Minibinder variants against a C-terminal processing peptidase

The target was a C-terminal processing peptidase from Mesangiospermae, possibly a single domain of it.

Target sequence: MDNGTTAVGYLRLKEFNALARKDLAIAIKRLSDMGATYFVLDLRDNLGGLVQAGVEITKLFLDEGSTVISTVGRDSEPQDIVSAGATPLVSAPLIVLVNNKTASASEIVASALHDNCKAVLVGEKTYGKGLIQSVFELSDGSGLVVTVGKYVTKNHTDINGNGIPPDFRNLPAWSDVTQRLSECRRQSSTAMF

Starting binder sequence: QDEEDEEGSLKVIGENREEEEVDEEEVLELLREIFPGFNVKIKKVFKRKEGKDWLLFVIFYLS

In silico complex, binder last:
């Protein structure tokens, strides 16, 4: 029965909406209860949605004290969003599938899991949508879209205009995942720049 | 006592978001495209029915 077979939990999320965190947490628990020990989160063709949902979903996989993402305003210091007071639902590393349609909240999730050495990214470079924009209503009822900030990854790169590059073009063996994440943790311990 | 009665008909509406029937062959084809060169055996497939937050989740064996 366990002759080299691996029970995998696969999750494809098409959008980050107000129910996504709850539905994903339920799905993870059901898959774990059925014996899944490795997870694949498929964010291909996920254009994003609610940033708050993306942040909360990321926290399902992160250790306490991990940085999810930073916001940088025009005239303010960077502000980190940190996973605090929560025990992750999944401690095992995971694979996140991405492509050039993976955008916005999906990029926050992908970068956070990658930069915290919890996931490898497989597929294609993501879209690169990382601006924080506000709409200001003018006196004639029209709207003005103003960029008020941007998202910056834990590793201090801009998402906007760059996207998040994958670790692998094609799905790796789990030993390659483990090796890549061990190297990630080693580099994070020595990289102070 | 421990009375919280604001859950009535909204809970029934919430239950209509439960899993719908899914064609396992379509999911198997998807997984084989994702995991080329691997032996994929589906154990169970789940799919959320509602709206824009389509969520597919599957447990399967990979060898």
């Amino acid at each position: 029965m366990d002759n080299g077979t691996t029970a995998v939990g696969y999750l494809r999320l098409k959008e980050f909406n107000a129910l996504a965190r709850k539905d994903l947490a339920i799905a993870i628990k059901r898959l774990s209860d059925m014996g899944a020990t490795y997870f694949v989160l498929d964010l291909r063709d996920n254009l994003g949605g609610l940033v708050q949902a993306g942040v909360e979903i990321t926290k399902l996989f992160l250790d306490e004290g991990s940085t999810v993402i930073s916001t940088v305003g025009r005239d303010s210091e960077p502000q980190d969003i940190v996973s605090a007071g929560a025990t992750p639902l999944v401690s095992a590393p995971l694979i996140v599938l991405v492509n050039n349609k993976t955008a916005s909240a999906s990029e926050i999730v992908a970068s956070a899991l990658h930069d915290n050495c919890k996931a490898v990214l497989v597929g294609e470079k993501t879209y690169g949508k990382g601006l924080i924009q506000s709409v200001f209503e003018l006196s004639d009822g029209s709207g003005l879209v103003v960029t008020v900030g941007k998202y910056v990854t834990k590793n201090h790169t801009d998402i906007n205009g760059n996207g998040i590059p994958p670790d692998f073009r094609n799905l790796p063996a789990w030993s390659d995942v483990t090796q890549r994440l061990s190297e990630c943790r080693r580099q994070s311990s020595t990289a102070m720049f | 006592q421990d009375e919280e009665d604001e859950e009535g008909s909204l809970k029934v509406i919430g239950e209509n978001r439960e899993e719908e029937e899914v064609d396992e062959e379509e999911v198997l084809e998807l997984l084989r495209e994702i995991f080329p060169g691997f032996n994929v055996k589906i154990k169970k497939v789940f799919k959320r029915k509602e709206g824009k937050d389509w969520l597919l989740f599957v447990i399967f064996y990979l060898s």

All structures and binding outcomes here were predicted computationally, and none was measured.

The first variant, Phe35 to Trp, had a predicted affinity similar to the starting design's. This binder loop residue had rested against the target's Leu171, and the larger ring also reached Met1, Val8 and Val40. The extra contact brought no evident benefit, and Phe35 stayed.

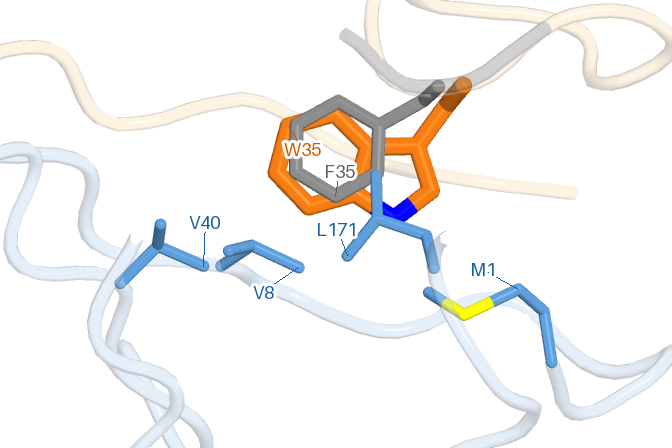
Phe35 to Trp near target Met1, Val8, Val40 and Leu171, with the old side chain gray, the new one orange and target residues blue. Each close-up shows one of several predicted models, with close polar atoms joined by dashes; some don't hold up in repeat predictions, and the text doesn't count them.

Introducing Arg17 to Lys, Asp53 to Asn and Ile59 to Val together weakened predicted binding. Arg17 had formed a salt bridge with the target's Asp23, Ile59 had nestled against Leu31, Met34 and Ala36, and Asp53 had no stable partner. Shortening Ile59 may have loosened that hydrophobic packing, but the variant could not be placed reliably and no edit was isolated.

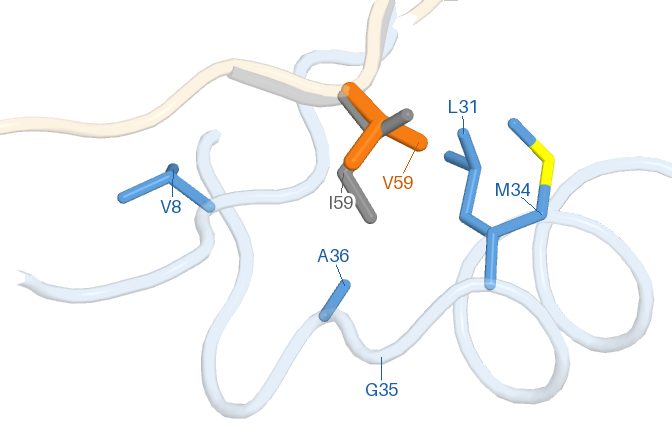
Ile59 to Val near target Leu31, Met34 and Ala36.

Leu56 to Met came out level with the running best in the predictions. Met kept the backbone hydrogen bond to the target's Arg12, which apparently mattered more than its added contact with Tyr10. Leu56 was retained.

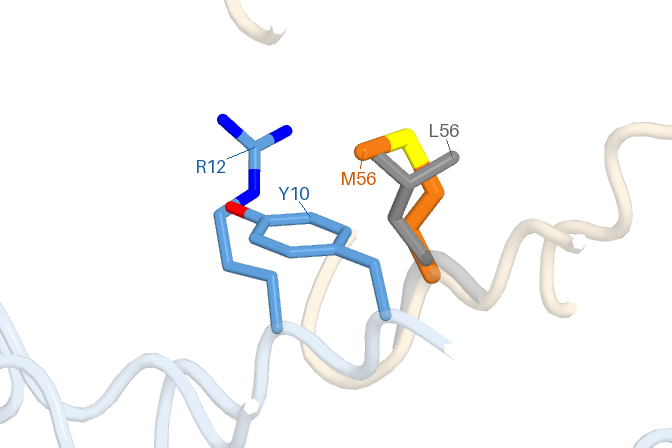
Leu56 to Met beside target Tyr10 and Arg12.

With Leu56 to Tyr, Phe57 to His and Tyr61 to Thr, modelled binding got much worse, and no dependable pose emerged. All three sat on the binder's third strand, which paired with a target strand. Phe57 had lain among the target's Leu11, Ala27, Arg30 and Leu31, and Tyr61 against Thr5 and Ala7. Polar His plausibly suited that largely hydrophobic site poorly, though the other edits may have contributed.

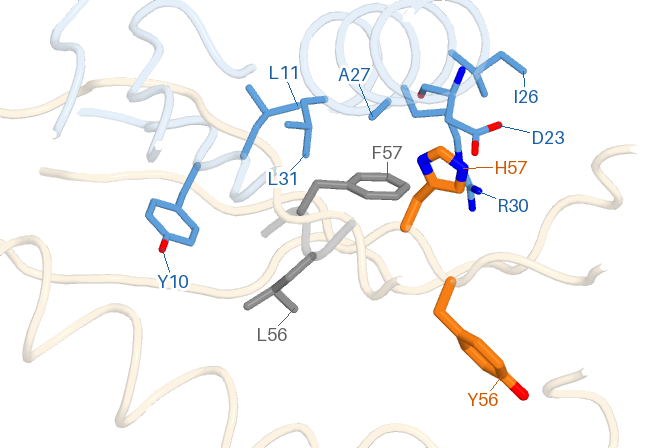
Phe57 to His and Leu56 to Tyr, laid onto the earlier pose, near target Tyr10, Leu11, Ala27, Arg30 and Leu31.

The Phe60 to Met substitution was neutral for predicted affinity and was not kept. Met preserved the backbone hydrogen bond to the target's Val8 and the packing on Val8 and Tyr10, suggesting that a flexible nonpolar chain could stand in for the ring.

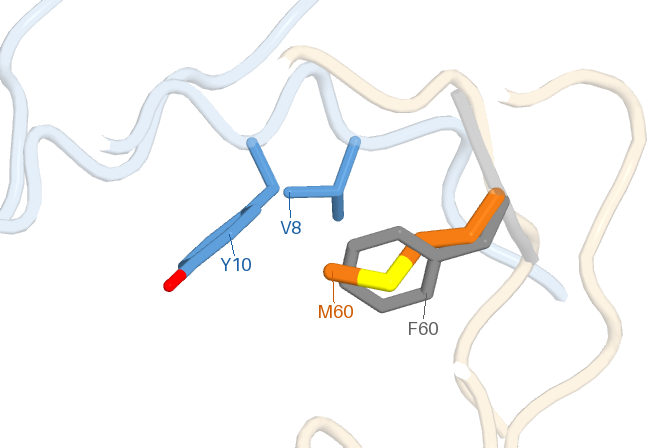
Phe60 to Met against target Val8 and Tyr10.

The variant Glu50 to Asn had far higher predicted affinity and became the running best. Glu50, on the binder's second strand, had made no lasting contact, whereas Asn hydrogen-bonded to the target's Asn17 and Asp23. A neutral amide probably suited this spot because it could donate hydrogen bonds and brought no negative charge near Asp23.

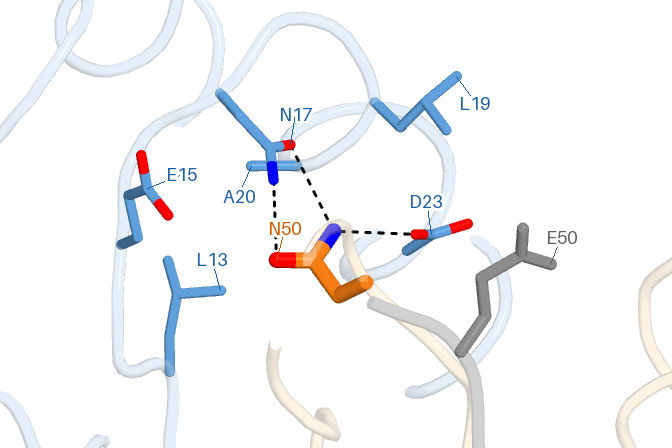
Glu50 to Asn near target Asn17 and Asp23, with the old binder laid onto the new pose.

Introducing Glu18 to Asp, Leu56 to Ala and Phe60 to Tyr sharply weakened predicted binding and left the pose uncertain. Glu18 had no regular partner, but in the running best Leu56 lay on the target's Tyr10 and Arg12, and Phe60 on Val8 and Tyr10. Trimming one side chain and adding a hydroxyl to the other could each have disturbed this face of the sheet.

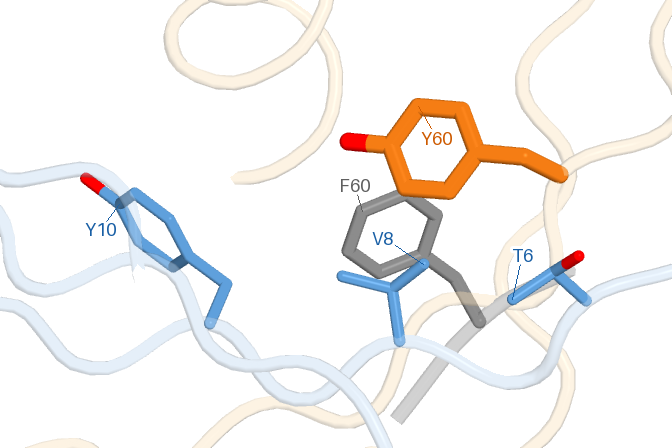
Phe60 to Tyr, laid onto the earlier pose, near target Thr6, Val8 and Tyr10.

Phe46 to Val, Asp53 to Met and Phe60 to Leu together were predicted to fall far behind the running best. Val lost Phe46's hold on the target's Arg30, Leu31 and Met34, Met53 only grazed Lys14, and Leu60 kept Val8 but lost Tyr10. The binder also shifted. Reduced hydrophobic packing was a likely cause, though it could not be assigned to one edit.

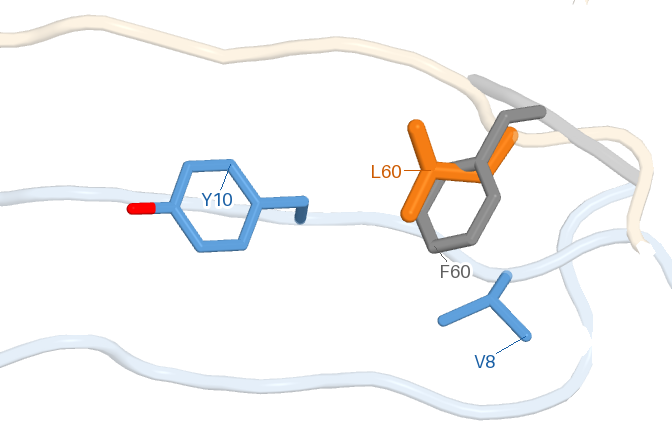
Phe60 to Leu beside target Val8 and Tyr10.

For Asp53 to Ser, modelled binding got better, and the edit was carried forward. Asp53 had touched the target's Lys14 but sat close to the similarly charged Glu15. Ser lay against Glu15 and hydrogen-bonded to its backbone, while the binder's Trp54 regained a backbone bond to Lys14 that had been lost when Asn50 arrived. Relieving the repulsion probably let this end of the strand settle.

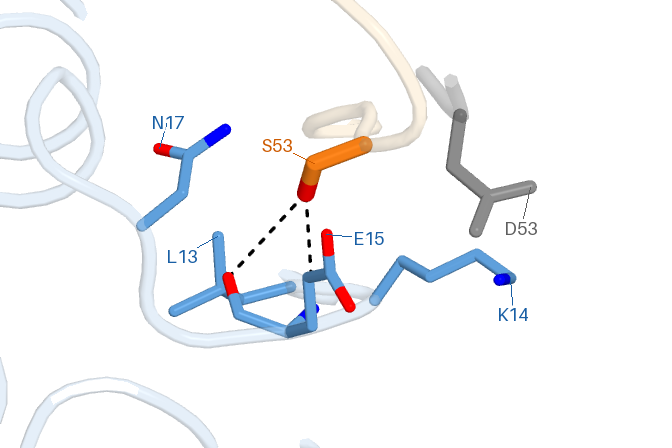
Asp53 to Ser near target Lys14 and Glu15.

The Leu30 to Asp substitution left predicted affinity about the same and was not adopted. Leu30, in the binder's helix, had leaned on the target's Tyr10, while Asp found no consistent partner. That contact seemed dispensable, perhaps because other binder residues also covered Tyr10.

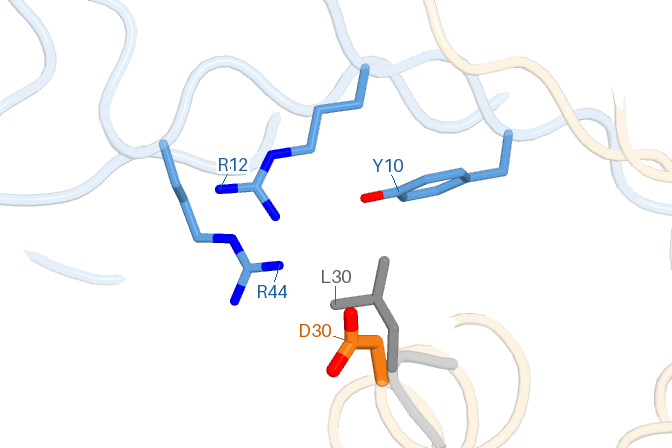
Leu30 to Asp near target Tyr10, Arg12 and Arg44.

The variant Phe57 to Pro had far lower predicted affinity than the running best. Of Phe57's target partners, Leu11, Ala27, Arg30 and Leu31, Pro reached only Ala27, and the salt bridge from the binder's Glu19 to Arg30 disappeared. Proline probably both left a cavity and distorted the pairing strand, since its ring restricts the backbone and removes an amide hydrogen.

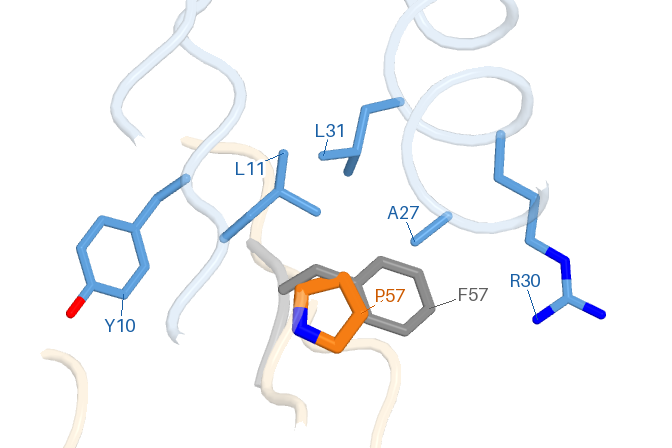
Phe57 to Pro among target Leu11, Ala27, Arg30 and Leu31.

Introducing Leu55 to Phe weakened predicted binding. Leu had fitted against the target's Leu13, Asp23 and Leu24, and Phe gave up Leu24 while reaching Glu15 and Ala20. The binder's Ser53 and Trp54 lost their hydrogen bonds to the target backbone, suggesting that the ring was too bulky and pushed the strand end away.

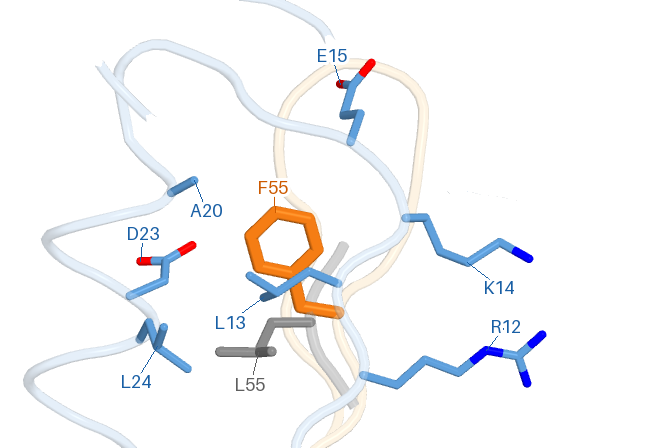
Leu55 to Phe near target Leu13, Glu15, Ala20, Asp23 and Leu24.

Lys43 to Glu, Arg48 to Asn and Leu56 to Met came out far behind the running best in the predictions, with no trustworthy pose. Lys43 had hydrogen-bonded to the backbone of the target's Met34, and Arg48 had formed a salt bridge with Asp23. Since Met56 alone had been tolerated in the starting design, suspicion fell on the other two edits, which could not be separated.

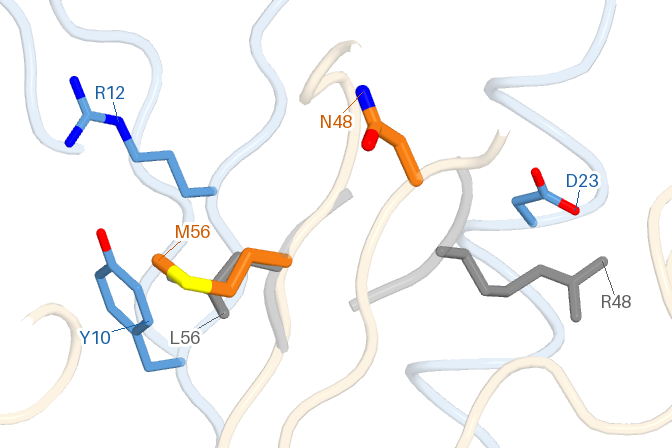
Leu56 to Met and Arg48 to Asn near target Tyr10, Arg12 and Asp23.

With Phe46 to Tyr, modelled binding stayed about where it was, and Phe46 remained. Both rings lay on the target's Arg30 and Met34, so the hydroxyl seemed to be accommodated without adding anything.

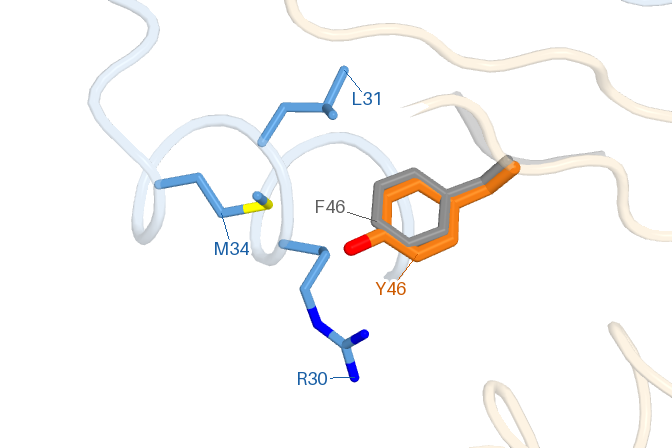
Phe46 to Tyr beside target Arg30, Leu31 and Met34.

The Lys44 to Asn substitution reduced predicted affinity. Both residues, on the binder's second strand, touched the target's Met34, so the contacts did not explain the drop.

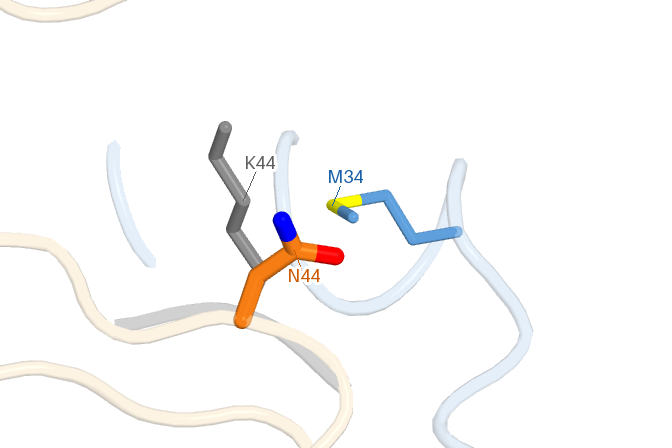
Lys44 to Asn beside target Met34.

The variant combining Phe38 to Tyr, Val45 to Ala and Arg48 to Tyr had higher predicted affinity, and all three edits were kept. Tyr48 traded the salt bridge with the target's Asp23 for packing on Asp23 and Ile26 and a hydrogen bond to Arg30. The binder's Arg17 now paired with Asp23, while Asn50 lost its hydrogen bonds. Tyr38 only brushed Leu171 and position 45 remained without a partner, so Tyr48 showed the clearest change, although its contribution was not isolated.

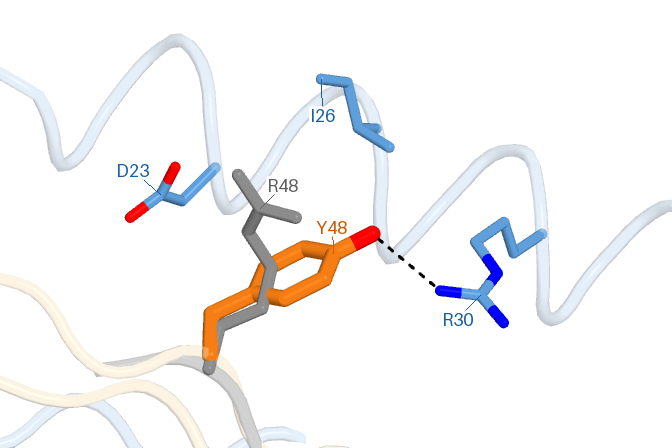
Arg48 to Tyr near target Asp23, Ile26 and Arg30.

Introducing Phe60 to Tyr alone greatly weakened predicted binding. Tyr lost the backbone hydrogen bond to the target's Val8 and the packing on Val8 and Tyr10, and merely skimmed Thr5, Thr6 and Ala7. Since Met had been tolerated here, the likely problem was fitting a polar hydroxyl on a rigid ring into a nonpolar site. This edit might also have accounted for the loss in the earlier variant containing it.

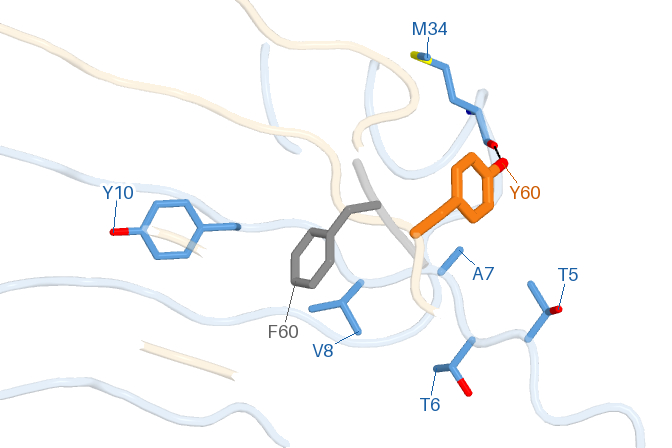
Phe60 to Tyr near target Thr5, Thr6, Ala7, Val8 and Tyr10.

The best design overall carried Phe38 to Tyr, Val45 to Ala, Arg48 to Tyr, Glu50 to Asn and Asp53 to Ser. It was predicted to bind far better than the starting design, with a confidently modelled interface.

Final binder sequence: QDEEDEEGSLKVIGENREEEEVDEEEVLELLREIFPGYNVKIKKAFKYKNGKSWLLFVIFYLS

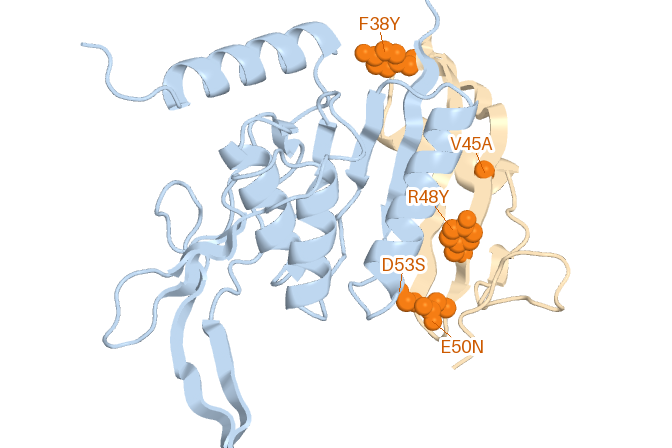
The final complex, with the target pale blue, the binder pale orange and side chains that differ from the start as orange spheres.

The predictions favored a binder that extended the target's sheet, with binder residues 54, 56, 58, 60 and 62 making backbone bonds to the target's Lys14, Arg12, Tyr10, Val8 and Thr6. On one face, the binder's Leu55, Phe57 and Ile59, with the neighboring Phe46, packed toward the target helix running through Leu24, Ala27, Leu31 and Met34. Leu was preferred over Phe at 55, a large hydrophobic ring suited 57, and Phe or Tyr served at 46. On the other face, Leu or Met suited 56 and Phe or Met suited 60, while the binder's helix added cover over the target's Tyr10.

Near the target's acidic Glu15 and Asp23, the predictions favored small, neutral polar residues, Asn at binder position 50 and Ser at 53. The best design also kept Lys43 and Lys44 by the target's Met34, salt bridges from Arg17 to Asp23 and from Glu19 to Arg30, and Tyr48 against the target helix. The choices to avoid were acidic side chains at 50 and 53, Pro at 57, Phe at 55, Tyr at 60 and Asn at 44.